Nanobody mutations against ribosomal protein uS10

The target is the small ribosomal subunit protein uS10 from Cryptophyceae.

Target sequence: MLGKERSSDEKKKEHIRIILASRKIRSLEKICKDIIYKGKIKNIKVKGPVKVPTKILKITTRKSPCGEGTNTWDMFEIRIHKRILDLFSSKNNAKQITSIKIEPGVDIQVSTIEKKTKKKSSESN

Starting nanobody, numbered sequentially along the chain: QVQLVESGGGLVQAGGSLRLSCAASGFSIYRAFIAWYRQAPGKEREWVAAIFIRFEVTKYADSVKGRFTISRDNAKNTVYLQMNSLKPEDTAVYYCYVKGKGSYWGQGTQVTVSA

Structure prediction before any mutation:
């Protein structure tokens, strides 16, 4: 056991979820690898990446309805690839890992996962 | 409440340029799909250009490719349509359209291109 001063008070470890989304699958994979690598260096438990099914966003270019029935208009679509990483670390360590330079076109969201749903007035009135 | 305000329309000679603005309030343009449509007199409304800032997507109708450029200023929450090499066929009311949680249209701005 490493009885260092760090174990005493308080680096509270939190469940931090990182959601990465992009059209650019290679950029997405690179960022995932970078985060995992930085986590390994800091001895942070990292789960993932979880590969979320690709989301297809379809936007119709259809004009206003004109009552002629449904027409097939030009439609463009974009494919959104998503990866989820879970970190189990202090907020400071997670912030350092996620303070990397993100390529344009990659969206990153970082959130803290609460351990469980909080019940209020759960004491059976 | 979502509001879209178009501006920048006017009268211009063929070959000229105009820049349209769509100022948005009540939501962030960063996470929304934003497009320009136009409607000429007696014709159906047609799509012109679109932007999805979050993912760096821009698209153009074939009739305007190379002449029109869609852009944005996130700090001003505003999307622009730069229209170059204008033709009389570009004469129309131009509308800003936003799709986020709902779909919203601006009031339109008139662009008139004279021969």
């Amino acid at each position: 056991m490493l009885g260092k001063e760090r174990s005493s008070d308080e680096k509270k470890k939190e469940h931090i979820r990182i959601i990465l989304a992009s059209r650019k699958i290679r950029s997405l994979e690179k960022i995932c690898k970078d985060i995992i690598y930085k986590g390994k260096i800091k001895n942070i438990k990292v789960k993932g990446p979880v590969k979320v099914p690709t989301k297809i966003l379809k936007i119709t270019t259809r004009k206003s309805p004109c009552g002629e029935g449904t027409n097939t208009w030009d439609m463009f679509e974009i494919r959104i690839h998503k990866r989820i990483l879970d970190l189990f670390s202090s907020k400071n360590n997670a912030k350092q890992i996620t303070s990397i330079k993100i390529e344009p076109g990659v969206d990153i969201q970082v959130s803290t996962i609460e351990k469980k749903t909080k019940k209020k007035s759960s004491e059976s009135n | 409440q979502v509001q879209l305000v178009e501006s920048g329309g006017g009268l211009v000679q063929a070959g000229g340029s105009l820049r349209l603005s769509c100022a948005a309030s009540g939501f962030s343009i960063y996470r929304a799909f934003i497009a320009w449509y136009r409607q000429a007199p007696g014709k159906e409304r047609e799509w012109v250009a679109a932007i999805f800032i979050r993912f760096e997507v821009t698209k153009y109708a074939d009739s305007v490719k190379g002449r029109f450029t869609i852009s944005r200023d996130n700090a001003k929450n505003t999307v622009y349509l730069q229209m170059n090499s204008l033709k009389p066929e570009d004469t129309a009311v131009y509308y800003c359209y936003v799709k986020g949680k709902g779909s919203y249209w601006g009031q339109g701005t008139q662009v008139t291109v004279s021969a």

All structures and outcomes here are computed rather than measured, and real binding may differ.

1. What does mutating the nanobody's Val57 to Trp do? Val57, in CDR2, has no contacts to assign because the starting design cannot be placed reliably on the target. Predicted affinity increases greatly, and this variant becomes the parent. Trp57 lies against target Arg23, Phe76 and Ile78. Its broad ring probably anchors the loop by covering a hydrophobic patch that valine is too small to span.

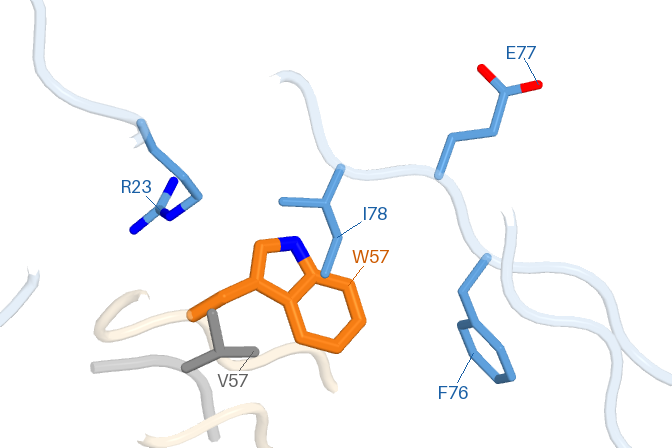
Val57 to Trp beside target Arg23, Phe76 and Ile78, with the old side chain gray, the new one orange and target residues blue. Throughout, dashed lines are the polar contacts of just the one model drawn; the text counts only contacts that most of the models share.

2. What happens with Ser28 to Asn in CDR1 and Ile53 to Pro in CDR2? Neither original residue holds a steady contact with the target. The variant ranks far worse and is dropped. It has no reliable pose. Proline may distort the loop carrying Trp57, though the two mutations cannot be separated.

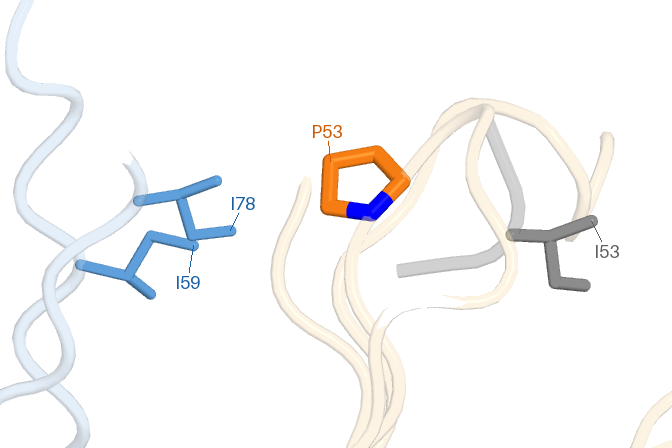
Ile53 to Pro, overlaid on the parent's pose near target Ile59 and Ile78.

3. How do Tyr30 to Glu and Phe52 to Tyr fare? Tyr30 hydrogen-bonds to target Asp107, while Phe52 rests on target Leu57, Ile59 and Ile78. Predicted affinity hardly moves, so the parent stays. Glu30 loses the bond, Tyr52 keeps the ring's contacts, and the nanobody's Arg45 meets target Lys63. The bond seems dispensable and the extra hydroxyl tolerable.

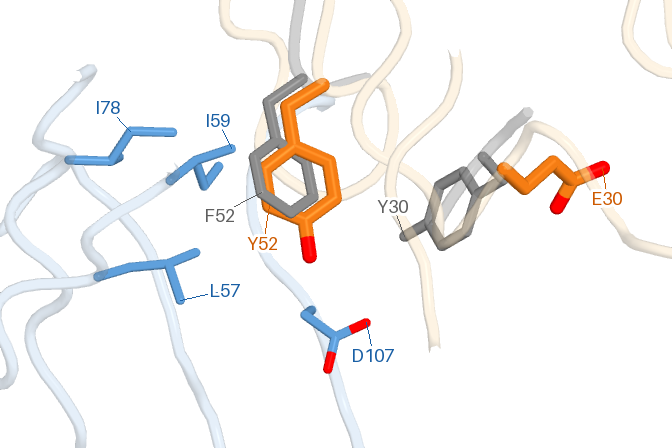
Phe52 to Tyr and Tyr30 to Glu, with target Leu57, Ile59, Ile78 and Asp107.

4. What follows from Phe55 to Leu? This CDR2 ring touches target Ala21, Arg23 and Ile80, and its backbone hydrogen-bonds to Arg23. The variant ranks about the same and is not kept. Leu55 retains the backbone bond and lies on target Ile78 and Ile80, apparently an adequate hydrophobic substitute. The nanobody's Tyr30 and Arg31 let go of target Asp107, and Phe52 of target Leu57, at no evident net cost.

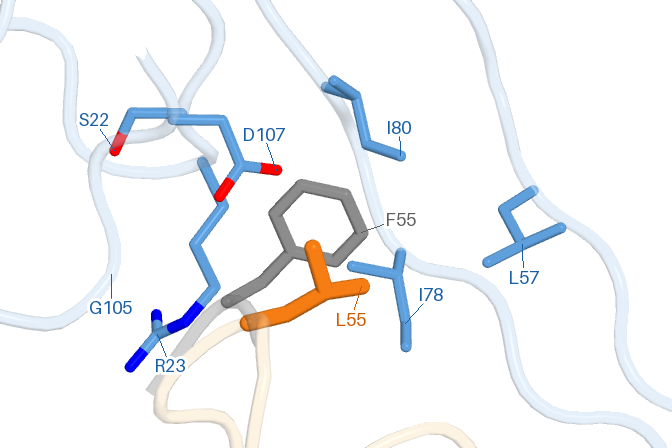
Phe55 to Leu among target Arg23, Ile78 and Ile80.

5. What about reversing a charge with Arg54 to Asp? Arg54, in CDR2, lies against target Asp107 and forms a salt bridge with it. The modelled interaction gets much weaker, and the mutation is discarded. No dependable pose remains, probably because an attraction has been replaced by repulsion between two acids.

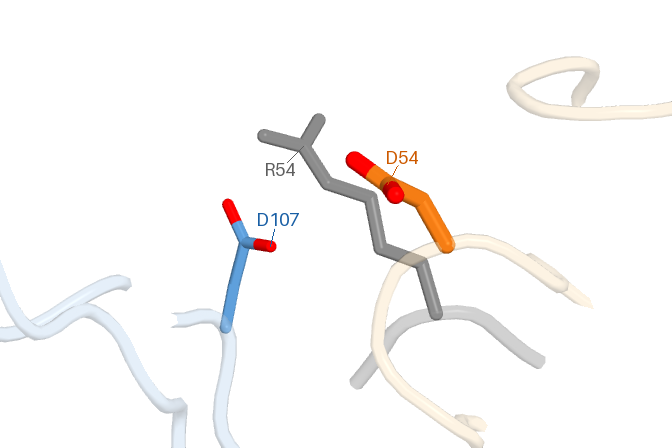
Arg54 to Asp next to target Asp107.

6. Does Tyr30 to Ser make a difference? The tyrosine hydrogen-bonds to target Asp107. Predicted affinity is essentially unchanged, and the parent stands. Ser30 makes no lasting contact, while the nanobody's Lys99 picks up target Ile59. As in round 3, position 30 appears to contribute little.

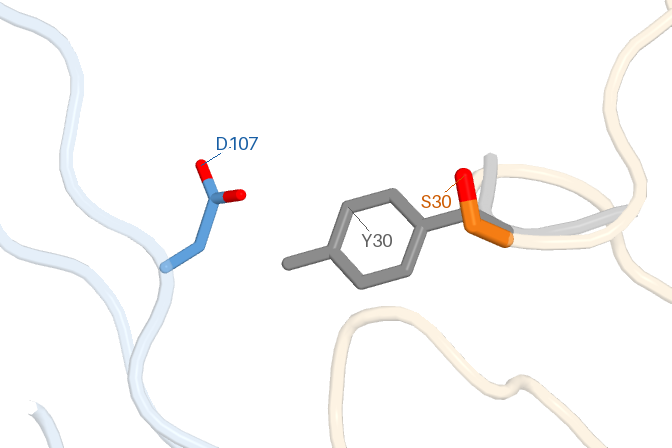
Tyr30 to Ser near target Asp107.

7. What comes of Tyr30 to Pro with Phe33 to Trp? In CDR1, Tyr30 bonds to target Asp107, and Phe33 sits on target Ile59, Thr61 and Phe76. The pair ranks level with the parent and is set aside. Pro30 loses the bond, and Trp33 covers the same residues as phenylalanine, suggesting that either aromatic ring suits this patch.

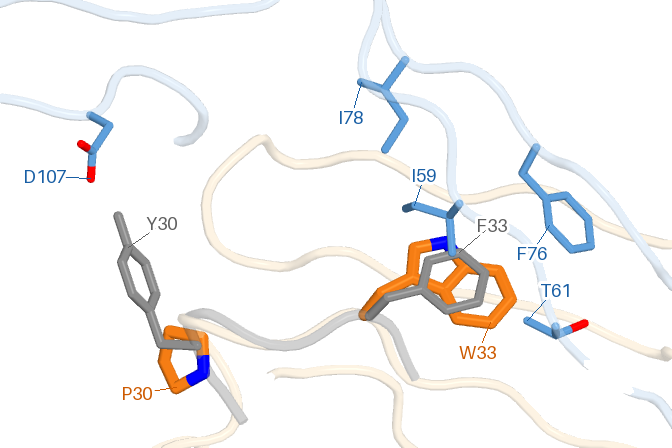
Phe33 to Trp and Tyr30 to Pro, with target Ile59, Thr61, Phe76 and Asp107.

8. How does the design respond to Trp57 to Ile and Lys99 to Asn? Trp57 covers target Arg23, Phe76 and Ile78, and Lys99 in CDR3 hydrogen-bonds to the backbone of target Thr60. This is expected to be a much weaker binder and is not kept. Its placement becomes uncertain. Isoleucine resembles the starting valine, so losing the ring is a likely cause, though the shorter Asn99 may contribute.

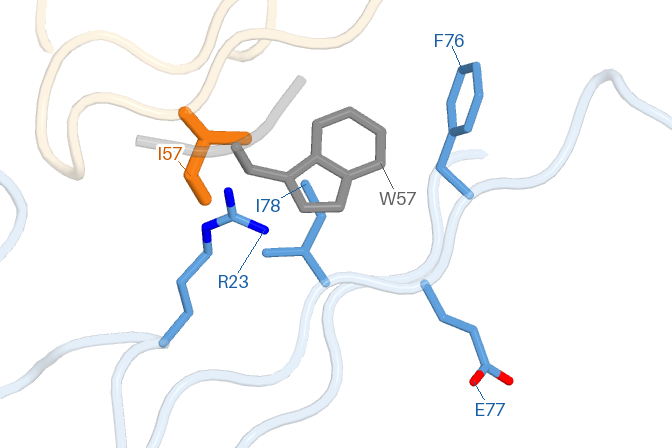
Trp57 to Ile beside target Arg23, Phe76 and Ile78.

9. What is the effect of Phe33 to Leu, Phe52 to Arg and Lys59 to Pro? On the target, Phe33 touches Ile59, Thr61 and Phe76; Phe52 touches Leu57, Ile59 and Ile78; and the nanobody's Lys59 touches Phe76. Predicted affinity decreases, so the parent remains. Leu33 keeps only target Ile59, Arg52 keeps only target Leu57, and Pro59 just grazes target Ile59. The framework's Tyr37 also loses its hydrogen bonds to target Thr61 and Asp74. Thinner cover of the hydrophobic strands plausibly explains the decline, but no mutation is isolated.

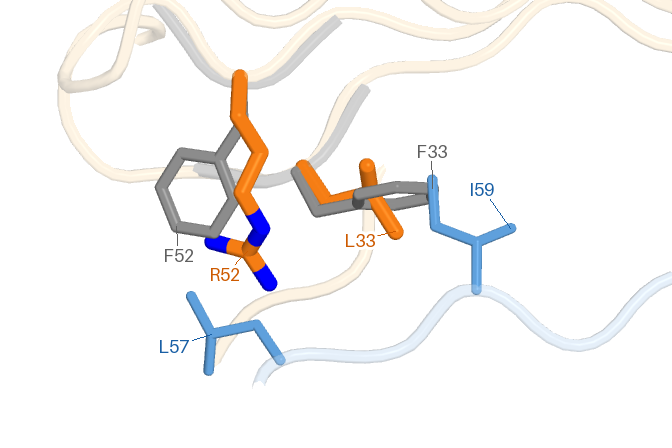
Phe33 to Leu and Phe52 to Arg near target Leu57 and Ile59, with the parent overlaid on the new pose.

10. Where do Phe55 to Ile and Glu56 to Lys lead? Both original residues hydrogen-bond through their backbones to target Arg23. Phe55 also contacts target Ala21, Arg23 and Ile80, and Glu56 contacts target Pro104. The variant ranks far worse and is dropped. The model cannot settle on a pose. Lysine may be repelled by target Arg23 and Lys24, or isoleucine's branch near the backbone may fit less well than leucine did.

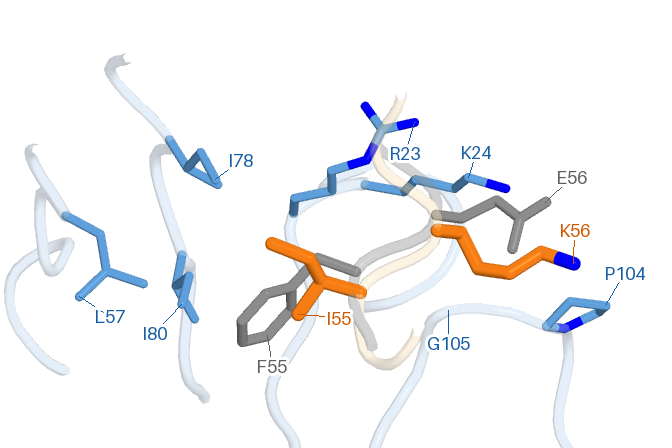
Phe55 to Ile and Glu56 to Lys, with target Arg23, Lys24, Ile80 and Pro104.

11. What happens with Arg31 to Gly and Glu56 to Pro? Arg31 forms a salt bridge with target Asp107, while Glu56 bonds to target Arg23 and touches Pro104. The modelled interaction gets weaker, and neither is retained. Gly31 has no steady partner. Pro56 keeps its backbone bond and meets target Gly105, but the nanobody's Phe55 loses its own bond to Arg23. Since the Arg31 bridge vanished harmlessly in round 4, a rigid, uncharged position 56 is the likelier cause.

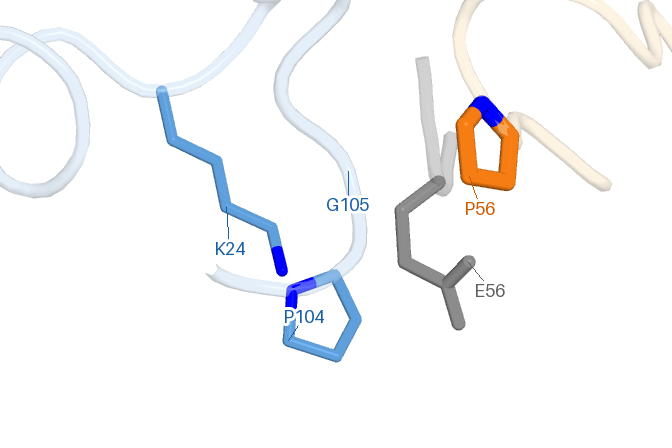
Glu56 to Pro near target Lys24, Pro104 and Gly105.

12. How do Phe55 to Leu, Glu56 to Thr and Tyr97 to Trp act together? Phe55 and Glu56 bond to target Arg23, touching target Ala21, Ile80 and Pro104 between them, while Tyr97 in CDR3 rests on target Thr61. Predicted affinity decreases, and the parent is unchanged. The Arg23 bonds survive, Thr56 bonds to the backbone of target Gly105, and Trp97 also reaches target Ile59. However, the nanobody's Lys99 loses its bond to target Thr60. Leu55 was neutral alone, so the missing acid at 56 or added bulk at 97 may be responsible.

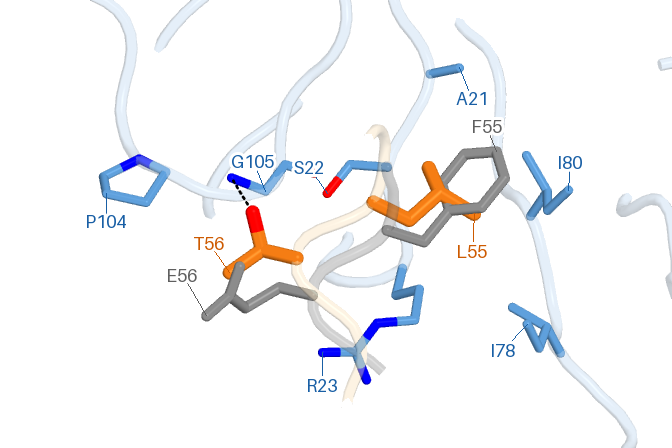
Phe55 to Leu and Glu56 to Thr, with target Ser22, Arg23, Ile80 and Gly105.

13. What results from Phe33 to Leu and Phe55 to Met? Phe33 lies on target Ile59, Thr61 and Phe76, and Phe55 on target Ala21, Arg23 and Ile80. The variant is expected to be a weaker binder and is discarded. The pose shifts: Leu33 touches only target Ile59, Met55 lacks the backbone bond to Arg23, and the nanobody's Arg54 nears the like-charged target Lys82. The two rings may have helped hold the nanobody in register.

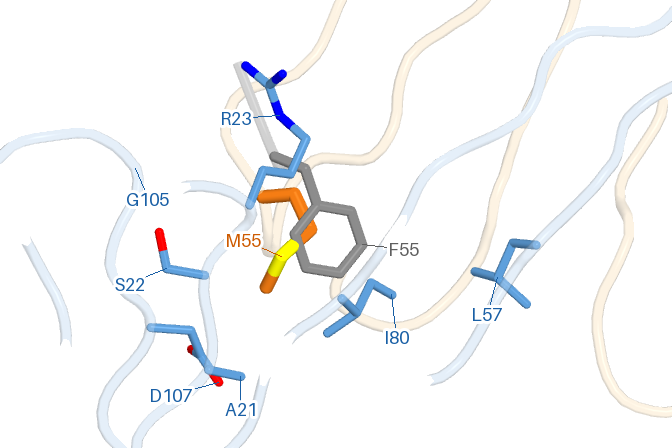
Phe55 to Met among target Ala21, Ser22, Arg23 and Ile80.

14. What about combining Tyr30 to Thr, Phe33 to Leu and Phe55 to Leu? Tyr30 bonds to target Asp107, Phe33 spans target Ile59, Thr61 and Phe76, and Phe55 meets target Ala21, Arg23 and Ile80. The combination ranks worse and is not adopted. Thr30 has no stable contact, Leu33 misses Thr61, and Leu55 moves onto target Ile78. Earlier swaps at 30, and Leu55 alone, were neutral, which points toward Leu33, also present in rounds 9 and 13.

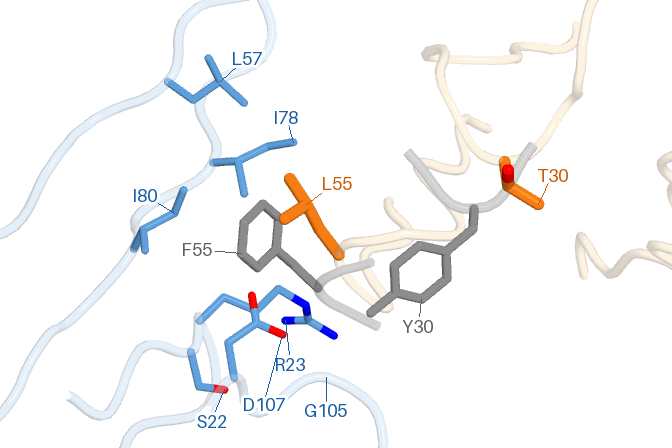
Phe55 to Leu and Tyr30 to Thr, with target Arg23, Ile78 and Asp107.

15. Does the nanobody's Lys59 to Ile change anything? This CDR2 lysine leans on target Phe76. The modelled interaction holds steady, and the parent stays. Isoleucine keeps that contact, and the framework's Trp47 gains one with target Asp74. The lysine's carbon chain probably matters more here than its charge.

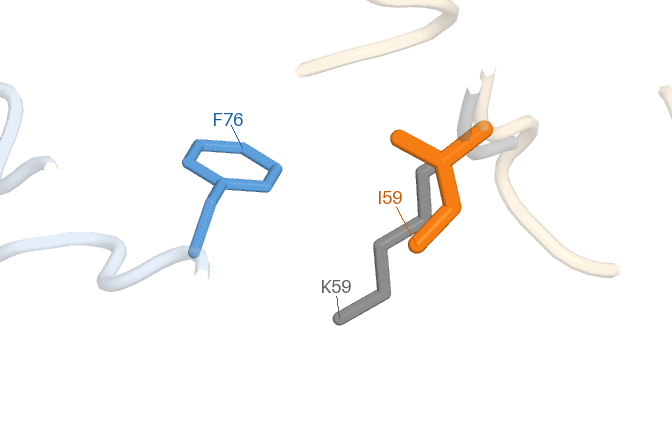
Lys59 to Ile beside target Phe76.

16. How do Phe55 to Trp, Thr58 to Glu and Ser103 to Glu turn out? Phe55 contacts target Ala21, Arg23 and Ile80, whereas Thr58 in CDR2 and Ser103 in CDR3 have no steady partners. Predicted affinity increases, and all three enter the new parent. Trp55 keeps the Arg23 backbone bond and spreads across target Ala21, Ser22, Ile80 and Asp107. Glu58 stays free, Glu103 brushes target Thr60 to Arg62, and the nanobody's Tyr30 and Arg31 release Asp107. The wider ring and added negative charge on a basic target could both help.

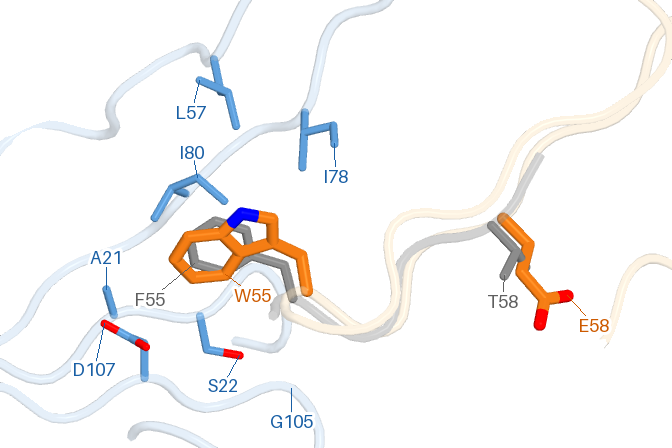
Phe55 to Trp and Thr58 to Glu, with target Ala21, Ser22, Ile80 and Asp107.

17. What do Glu56 to Asp and Tyr97 to Leu bring? In this parent, Glu56 bonds to target Arg23, forms a salt bridge with Lys24 and touches Pro104, while Tyr97 sits on target Thr61. The modelled interaction gets stronger, and both are carried forward. Asp56 and Leu97 keep those contacts. The nanobody's Glu103 gains a hydrogen bond to the backbone of target Arg62 and Lys99 reaches target Ile59, though Phe33 leaves Thr61. Smaller side chains may let the surfaces settle together, but neither mutation can be credited alone.

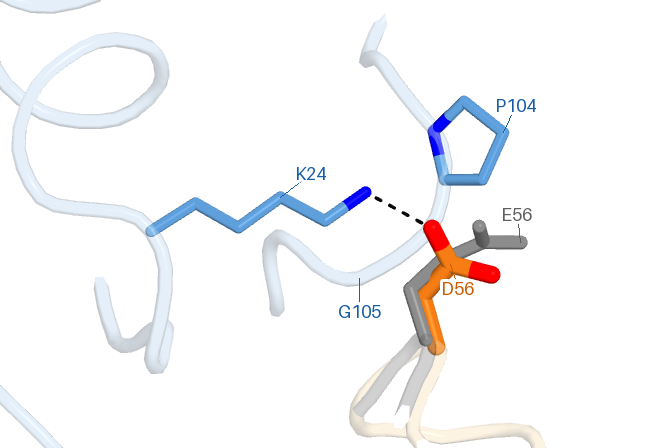
Glu56 to Asp near target Lys24, Pro104 and Gly105.

18. What happens with Phe52 to Leu and Trp57 to Tyr? Phe52 covers target Leu57, Ile59 and Ile78, and the nanobody's Trp57 covers target Arg23, Phe76 and Ile78. This variant ranks worse, so the parent is retained. Leu52 holds only Ile59, and Tyr57 no longer reaches Phe76. Both smaller side chains leave hydrophobic surface uncovered, and either could account for the loss.

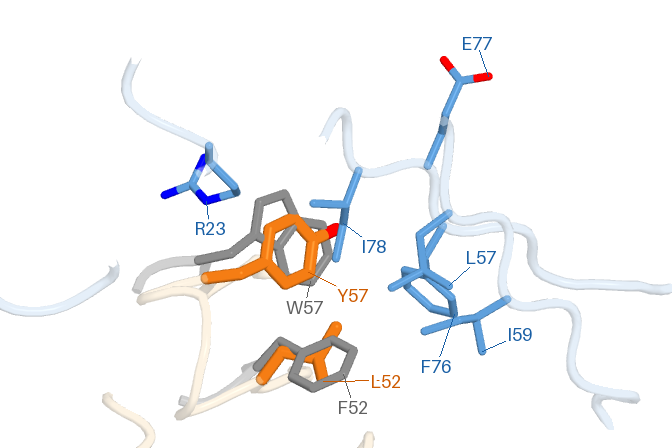
Trp57 to Tyr and Phe52 to Leu, with target Arg23, Leu57, Ile59, Phe76 and Ile78.

The best design comes from round 17 and carries Phe55 to Trp, Glu56 to Asp, Val57 to Trp, Thr58 to Glu, Tyr97 to Leu and Ser103 to Glu. It has a confidently modelled interface and is expected to be a far stronger binder than the start.

Its sequence: QVQLVESGGGLVQAGGSLRLSCAASGFSIYRAFIAWYRQAPGKEREWVAAIFIRWDWEKYADSVKGRFTISRDNAKNTVYLQMNSLKPEDTAVYYCLVKGKGEYWGQGTQVTVSA

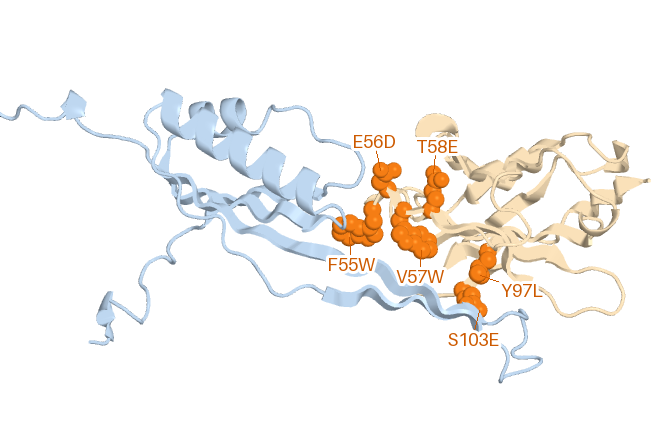
The whole final complex, with the target pale blue, the nanobody pale orange and side chains that differ from the start as orange spheres.

Against this target, the predictions favor aromatic cover of the strands bearing Leu57, Ile59, Phe76, Ile78 and Ile80. On the nanobody, that means Trp57 above all, with rings at 33 and 52 and a large hydrophobic residue at 55, tryptophan in the best design. They also favor matched charges: Arg54 facing target Asp107, and an acid at 56 facing target Lys24, with the backbone of 55 and 56 bonded to target Arg23. The nanobody's Tyr37, Leu97, Lys99 and Glu103 support the interface along target Thr60 to Lys63, while its position 30 tolerates varied side chains.

The predictions argue against an acid at nanobody position 54 and a small residue at 57. Less certainly, because these came with other mutations, they disfavor leucine at 33, non-aromatic residues at 52, loss of the acid at 56, and proline within CDR2.